# Shaping a minibinder for a phage tail assembly chaperone

The target is a phage tail assembly chaperone from Nitrosomonas eutropha, or possibly one domain of it. Its binding site is mostly helical, with nonpolar side chains set among charged ones, and the binder is a 69-residue miniprotein with three helices.

Target sequence: MLISIESLKTQGGFSDKPVKRTITWRQSDEEFTGDVYVRPLSYASAVADLRSINDDLDPVASRIASSITDEQGKPIFTVQDITGEADPDRGALNGSLTIALLNVIAEVNGLGKQQS

Starting binder: SEALYLMISMMEQAYNSGNPDAVEKAFKSLRRFADRYKDDDDPQIIELRKEFEEYGPEALREIKERLAQ

Backbone model:
């Protein structure tokens, strides 16, 4: 096999390719299951996280907004969606869902696998 | 939990920026996140908040010691 951008995309040679994960969360005593795509942490994601920290914003919401995407890698949450600022009547993202998202982001980035 | 580990990793990223104030800002922001759900009775939320309270300050102290080197 020749190494190329295309073969690395197919073989998983790039670290920022979205990875499909199934998550489970609870709301009002009901259990829900859904699929999300998770972008591995990249330099751009790290810069966004640092900016959020330096501006005294919500770095957890920033990490979720930058890491959780659709199949094409387009973010599906804004920071305001997660904090509840986008819609006062809707409120912040469900706590159980938020933890499920953080867990899968950590998993994809190898934080539980001792990967650096 | 893995969520705690991710939160701790955010303080590590702040350390790597070289700005000593960034680590404490990261800690305060993580605490604010945890406090957002202080009234949530979900067991996973309660456990995460307990874990952060137990391990977060020690992680901050450890990182600040590295900054002093």
């Amino acid at each position: 096999m020749l190494i190329s951008i295309e073969s690395l995309k197919t073989q998983g040679g790039f670290s920022d390719k979205p990875v499909k994960r199934t998550i489970t969360w609870r709301q009002s005593d009901e259990e829900f299951t859904g699929d999300v795509y998770v972008r591995p942490l990249s330099y751009a994601s790290a810069v966004a996280d640092l900016r959020s920290i330096n501006d005294d914003l919500d770095p957890v919401a920033s990490r979720i907004a930058s890491s959780i995407t659709d199949e094409q890698g387009k973010p599906i949450f804004t920071v305001q969606d997660i904090t509840g600022e986008a819609d006062p009547d809707r409120g912040a993202l469900n706590g159980s869902l938020t933890i499920a998202l953080l867990n899968v982001i950590a998993e994809v980035n190898g934080l539980g696998k001792q990967q650096s | 939990s893995e969520a705690l580990y991710l939160m701790i990793s955010m303080m590590e990223q702040a350390y790597n920026s070289g700005n000593p104030d960034a680590v404490e800002k990261a800690f305060k922001s993580l605490r604010r996140f945890a406090d957002r759900y202080k009234d949530d009775d979900d067991p996973q939320i309660i456990e995460l908040r307990k874990e952060f309270e137990e391990y977060g300050p020690e992680a901050l102290r450890e990182i600040k010691e590295r900054l002093a080197q």

All structures and outcomes here are computed, not measured, so real binding may differ. Each mutant is built on and compared with the reference, the best design so far.

## Helices 1 and 2 across the site

Q: Is L6→V/Q13→L predicted to damage the interface?

A: No, it likely benefits binding and becomes the reference. In helix 1, V6 keeps leucine's contacts with target R63 and L102 but exchanges I105 and L111 for A106. L13 gives up glutamine's hydrogen bond to target R63 and settles against A46, D49 and L50, while binder S9 takes over bonding to R63. Added nonpolar packing may help, though neither mutation is tested alone.

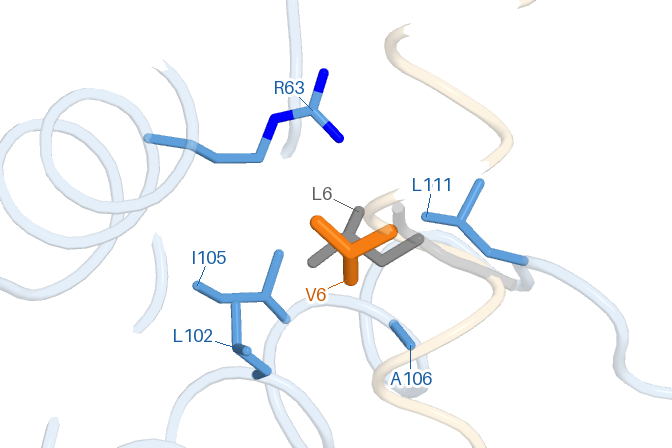
L6→V near target R63, L102 and A106, with the old side chain gray, the new one orange and target residues blue. These views use one predicted model apiece and draw its polar contacts as dashes; the description keeps to bonds found in a majority of the models.

Q: Does F33→D/Y37→Q hold the target more tightly in the model?

A: Seemingly not; its predicted grip loosens greatly. In the reference's helix 2, F33 covers target V60, T98 and L102, while Y37 lies against G95 and hydrogen-bonds to T98 and the L93 backbone. The mutant cannot be placed reliably. Replacing two rings with polar groups, one charged, probably suits this largely nonpolar patch poorly.

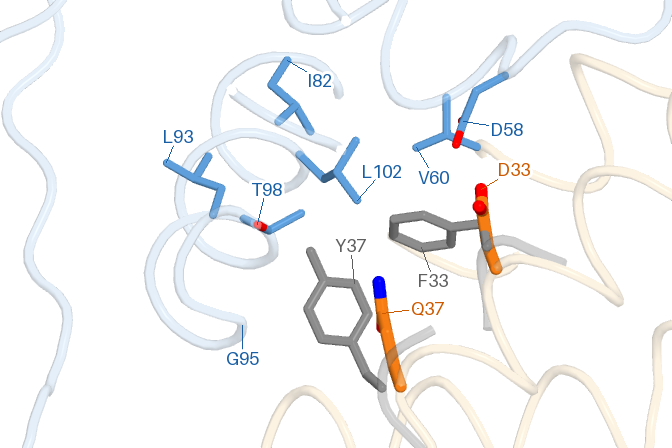
F33→D/Y37→Q laid onto the reference pose, near target V60, L93, G95, T98 and L102.

Q: Is A14→K/R32→L expected to favour binding or disfavour it?

A: Disfavour it. Binder A14 only grazes target L50, whereas K14 reaches I53 and hydrogen-bonds to S52 and the D49 backbone. L32 loses arginine's faint contact with target D56 and L57. The lysine's gains may come at its neighbours' expense, since binder V6 leaves target R63 and binder L13 leaves target L50.

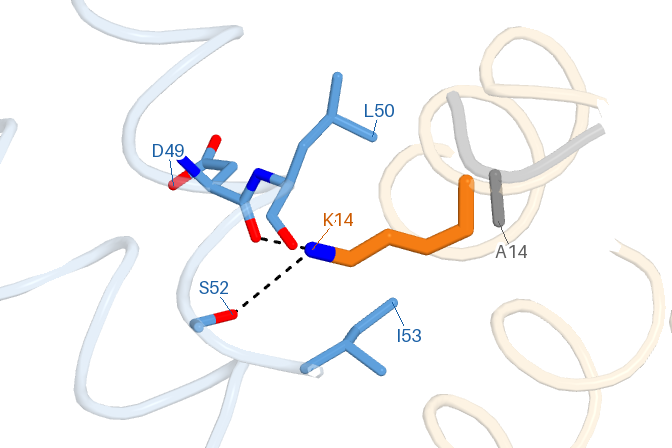
A14→K beside target D49, L50, S52 and I53.

## The edges of the interface

Q: Would S17→M/K25→Q harm the modelled interface?

A: Yes, binding likely suffers. M17 meets target L50 just as serine does. In helix 2, Q25 keeps target I53 but loses lysine's packing and backbone hydrogen bond with N54, perhaps because it is shorter. Binder Y5 also slips off target L111.

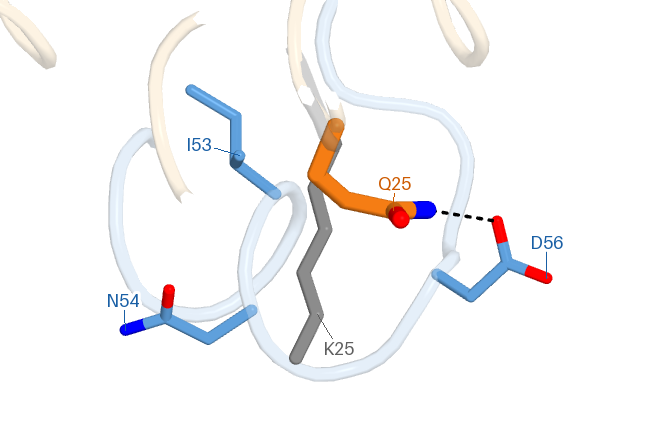
K25→Q near target I53, N54 and D56.

Q: Is A14→V/A26→I predicted to grip more tightly?

A: Seemingly not; its grip loosens. V14 merely brushes target I53, while I26 adds target P59 to alanine's contact with I53. Yet the binder's V6 leaves target R63, its L13 leaves L50 and its K25 loses the bond to N54. The extra bulk may hold the helices slightly away.

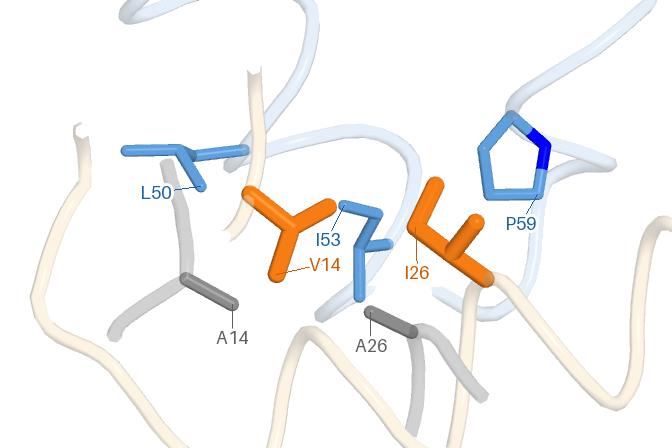
A14→V/A26→I around target L50, I53 and P59.

Q: Does the model suggest L13→K favours binding or disfavours it?

A: Disfavours it. K13 forms a salt bridge with target D49 and keeps L50, but loses A46 and brings positive charge close to R63. Binder S9 also loses its bond to that arginine. Repulsion and lost packing plausibly outweigh the bridge.

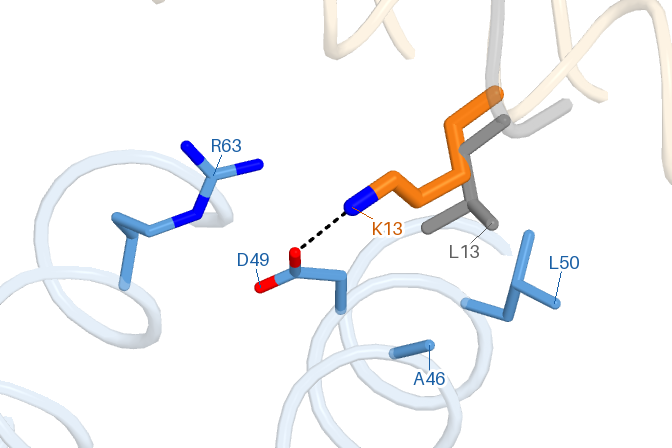
L13→K among target A46, D49, L50 and R63.

Q: Is Y5→L/S17→N expected to damage the interface?

A: Yes, binding likely suffers. The binder's Y5 rests against target L111 and G112, which the smaller leucine hardly reaches. N17 keeps serine's contact with target L50, while binder S9 loses its bond to target R63. The missing ring is a plausible cause, though the pairing leaves this open.

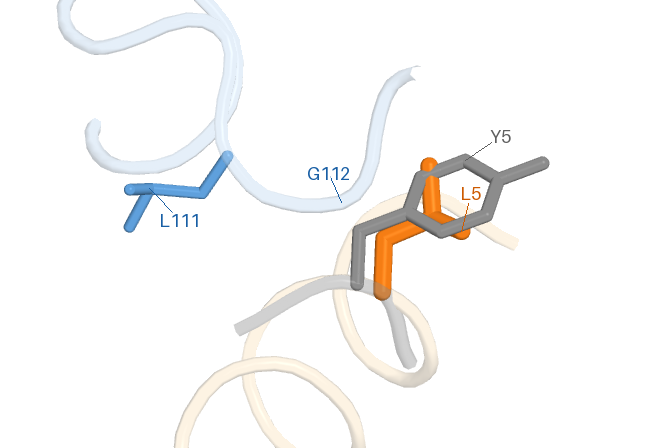
Y5→L beside target L111 and G112.

Q: Does A3→Q/N19→Q have a firmer predicted hold?

A: Seemingly not; it is far looser. Binder A3 nestles against target L102 and hydrogen-bonds to N103 through its backbone, but Q3 makes no lasting contact. Binder Y5 and V6 lose packing too. Loop position 19 only skims target N54 either way, so crowding at the start of helix 1 is the likelier explanation.

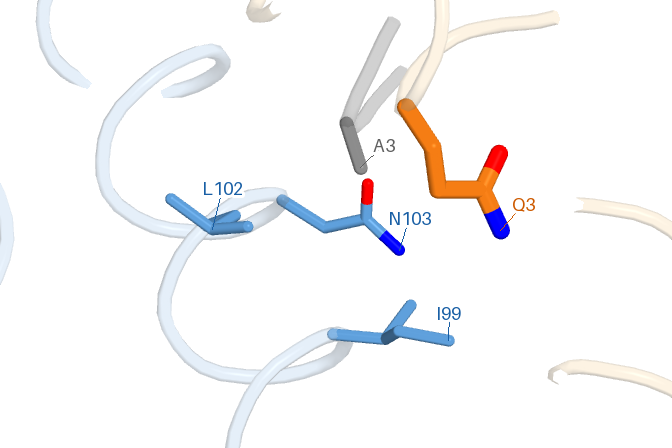
A3→Q near target I99, L102 and N103.

Q: Is R32→K predicted to favour binding or disfavour it?

A: Neither, it seems, and the reference stays. The binder's arginine only brushes target D56 and L57, and lysine finds no stable partner, so there appears to be little to lose.

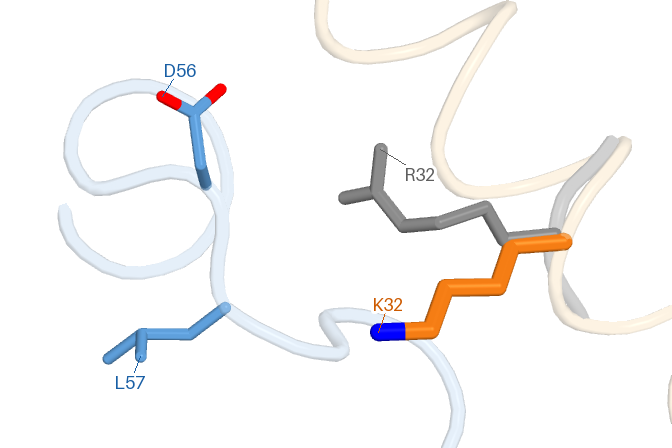
R32→K near target D56 and L57.

## Around target R63, G95 and L102

Q: Would M10→L/I45→V hurt the interface in the model?

A: No, it likely benefits binding, and both mutations carry forward. L10 retains methionine's contacts with target P59, V60 and R63 and adds D49. In helix 3, V45 meets target G95 and I99 as isoleucine does. Binder R32 also gains a bond to the target's D56 backbone. Compact nonpolar side chains may seat the binder better, but their separate shares are unknown.

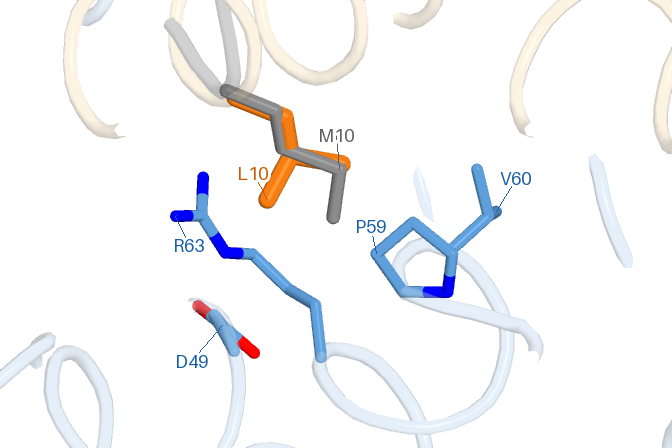
M10→L among target D49, P59, V60 and R63.

Q: Is S9→D/D35→N expected to hold on more tightly?

A: Seemingly yes, and it becomes the reference. D9 turns serine's hydrogen bond with target R63 into a salt bridge and also touches L111. Binder position 35 makes no lasting target contact in either form. The charge pair is the natural explanation, although it is not isolated.

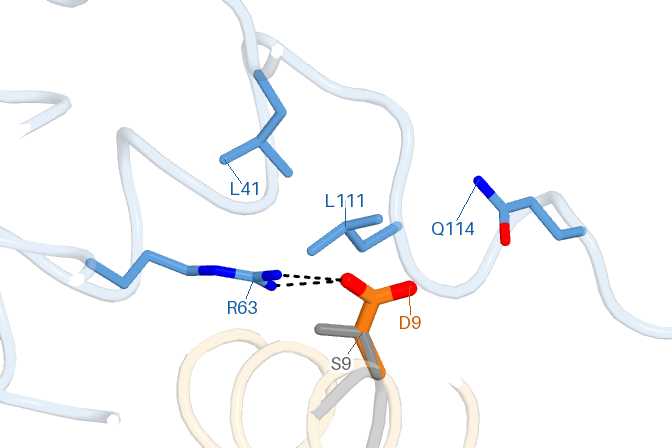
S9→D near target L41, R63, L111 and Q114.

Q: Is Y37→F computed to favour binding or disfavour it?

A: Neither, it seems, so tyrosine stays. Without the hydroxyl, the hydrogen bonds to target T98 and the L93 backbone vanish, but the ring still lies against G95 and T98. This suggests the ring matters more than its hydroxyl.

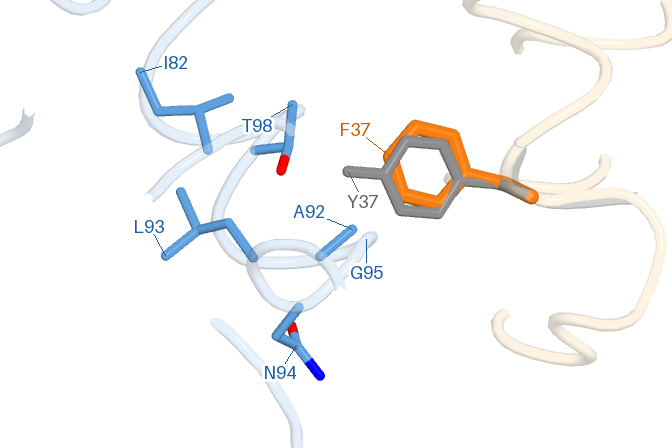
Y37→F near target L93, G95 and T98.

Q: Is A3→L/N19→Y predicted to damage the interface?

A: Yes, binding likely suffers badly. L3 makes only glancing contact with target L102 and N103, losing alanine's backbone bond. Y19 loses the hydrogen bond that asparagine now makes to target N54. Binder V6 and L10 also leave target R63 and V60 respectively, as if helix 1 were displaced.

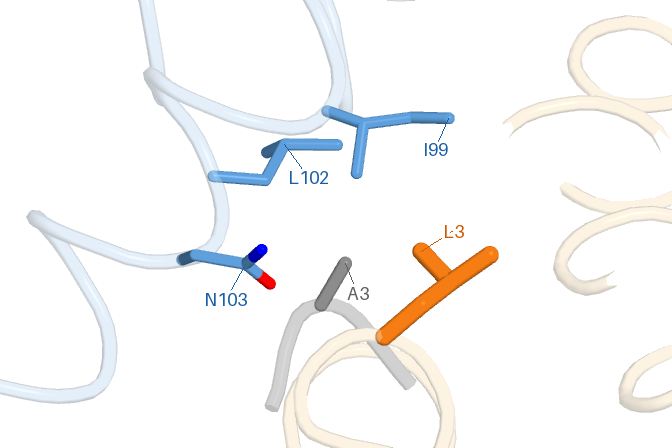
A3→L near target I99, L102 and N103.

Q: Does A3→F alone give a tighter modelled grip?

A: Seemingly not; its grip loosens sharply. F3 scarcely meets target L102 and N103, where alanine sits closely. Binder V6 loses target R63 and A106, and binder L10 loses target V60. This single mutation isolates position 3, which appears to lack room for a large side chain.

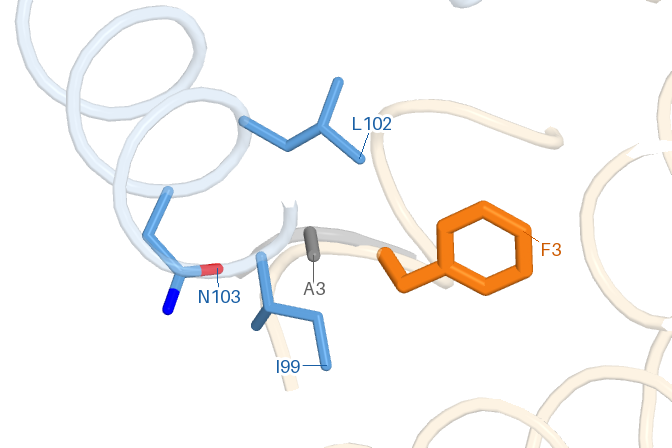
A3→F near target I99, L102 and N103.

Q: Is A3→L/S29→N expected to favour binding or disfavour it?

A: Strongly disfavour it. Here L3 preserves alanine's contacts, yet binder V6 again loses target R63, and binder L10 loses target P59 and V60. N29 stays against target P59 but trades serine's bond to the L57 backbone for one to D56. Bulk at position 3 may disturb helix 1 even when local contacts survive.

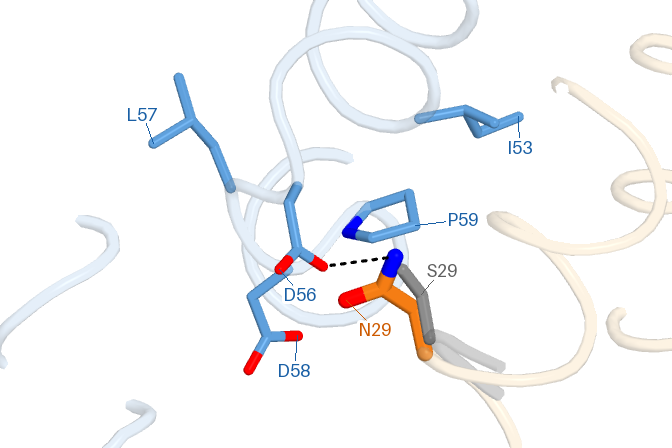
S29→N near target D56, L57 and P59.

## The flanks of helices 1 and 2

Q: Would A26→Y/S29→N harm the predicted interface?

A: Yes, binding likely suffers. Y26 keeps target I53, adds P59 and hydrogen-bonds to the D49 backbone, while N29 loses serine's bond to target L57. The binder's V6, L10 and N19 each lose a contact as well. The larger side chains may crowd helix 2 against the target.

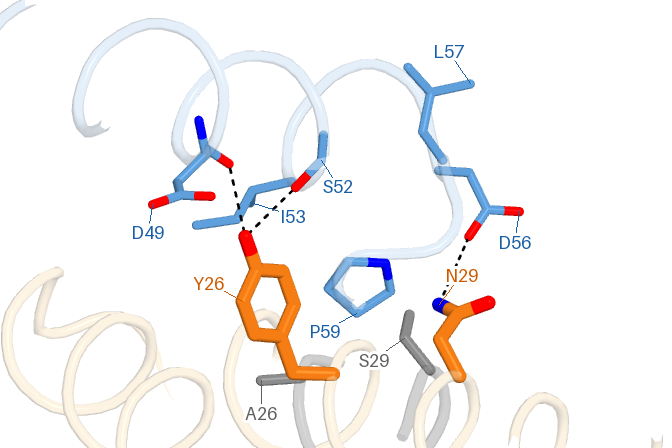
A26→Y/S29→N near target D49, I53, L57 and P59.

Q: Is N19→M/Y37→Q predicted to hold on more tightly?

A: Seemingly not; its grip loosens. M19 exchanges asparagine's bond to target N54 for contact with L50. Q37 loses both of tyrosine's hydrogen bonds and only grazes target G95. Since phenylalanine is tolerated here, the missing ring may matter, though binder K25 also loses target N54.

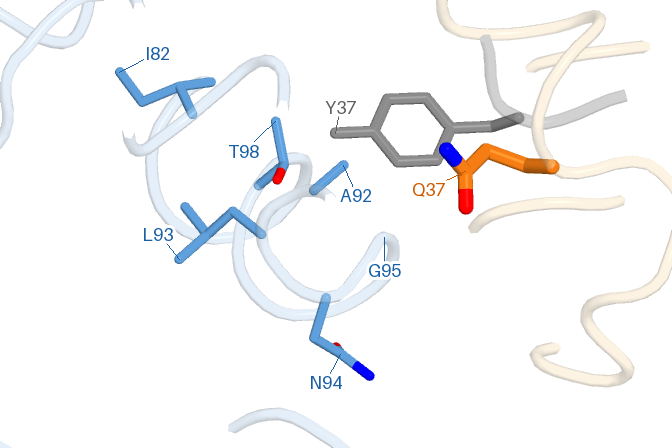
Y37→Q near target L93, G95 and T98.

Q: Does the model suggest E2→M/A14→V favours binding or disfavours it?

A: Strongly disfavours it. M2 adds target A106 to glutamate's contact with N103, and V14, like alanine, only skims target L50 and I53. Binder N19 loses its bond to target N54, while binder R32 swaps a backbone bond with target D56 for a salt bridge. These contacts do not explain so large a drop.

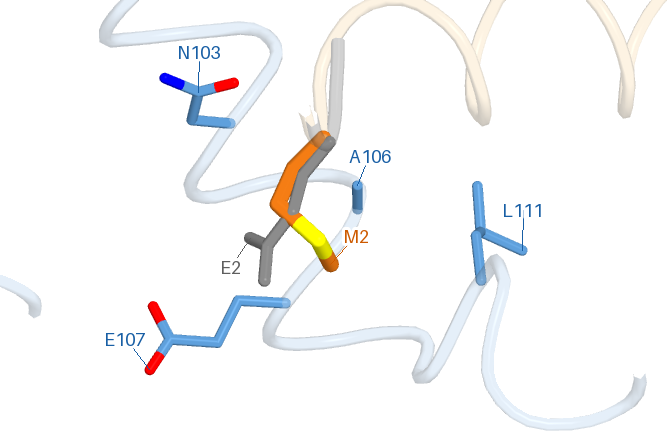
E2→M near target N103, A106, E107 and L111.

Q: Is I8→L expected to damage the interface?

A: No, it likely benefits binding and becomes the reference. Neither side chain at this helix 1 position makes lasting contact with the target, so contacts offer no explanation. Leucine's greater preference for helices might contribute.

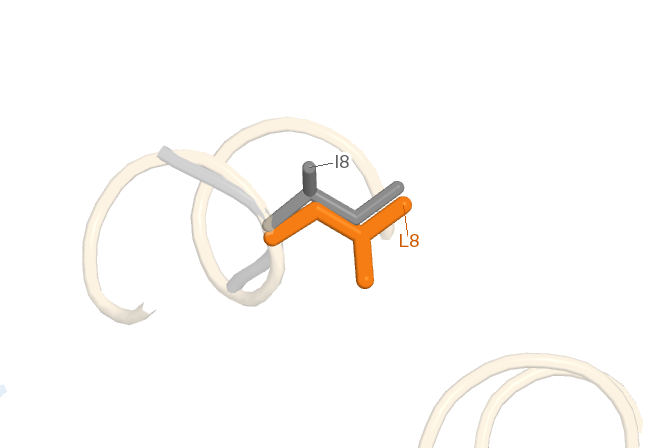
I8→L, with no target residue close enough to draw.

## What the target asks of a binder

The best design carries L6→V/I8→L/S9→D/M10→L/Q13→L/D35→N/I45→V and is predicted to bind far better than the start, with a confidently modelled interface.

Final binder: SEALYVMLDLMELAYNSGNPDAVEKAFKSLRRFANRYKDDDDPQVIELRKEFEEYGPEALREIKERLAQ

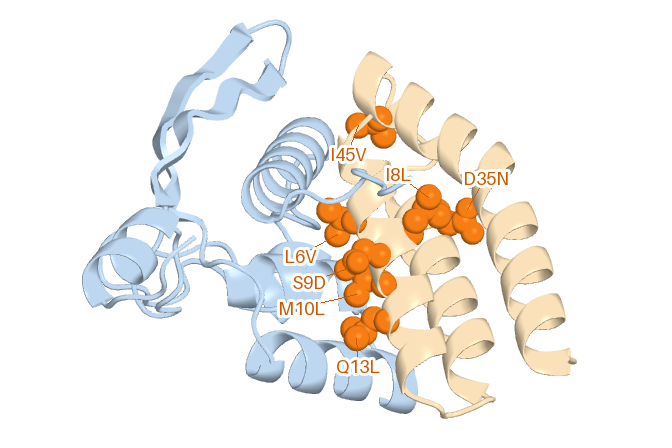
The final complex, with the target pale blue, the binder pale orange and side chains that differ from the start as orange spheres.

The predictions favour a closely seated helix 1. That means alanine at binder position 3 against target L102 and N103, compact nonpolar V6, L10 and L13 along the surface from L102 to L50, and acidic D9 paired with target R63. Binder Y5 covers target L111.

In helix 2, they favour keeping the rings of F33 and Y37 over target V60, G95, T98 and L102, with the tyrosine hydroxyl apparently optional. Small A26 and S29 suit target I53 and P59, while binder K25 and loop residue N19 bond to target N54. From helix 3, nonpolar V45 and L48 meet target I99.

The clearest things to avoid are bulk at binder position 3 and positive charge at 13, near target R63. Enlarging positions 14, 26 or 29, or making 33 and 37 polar, also fares poorly, though only in paired mutations. A new contact often accompanies weaker predicted binding when established ones are lost elsewhere.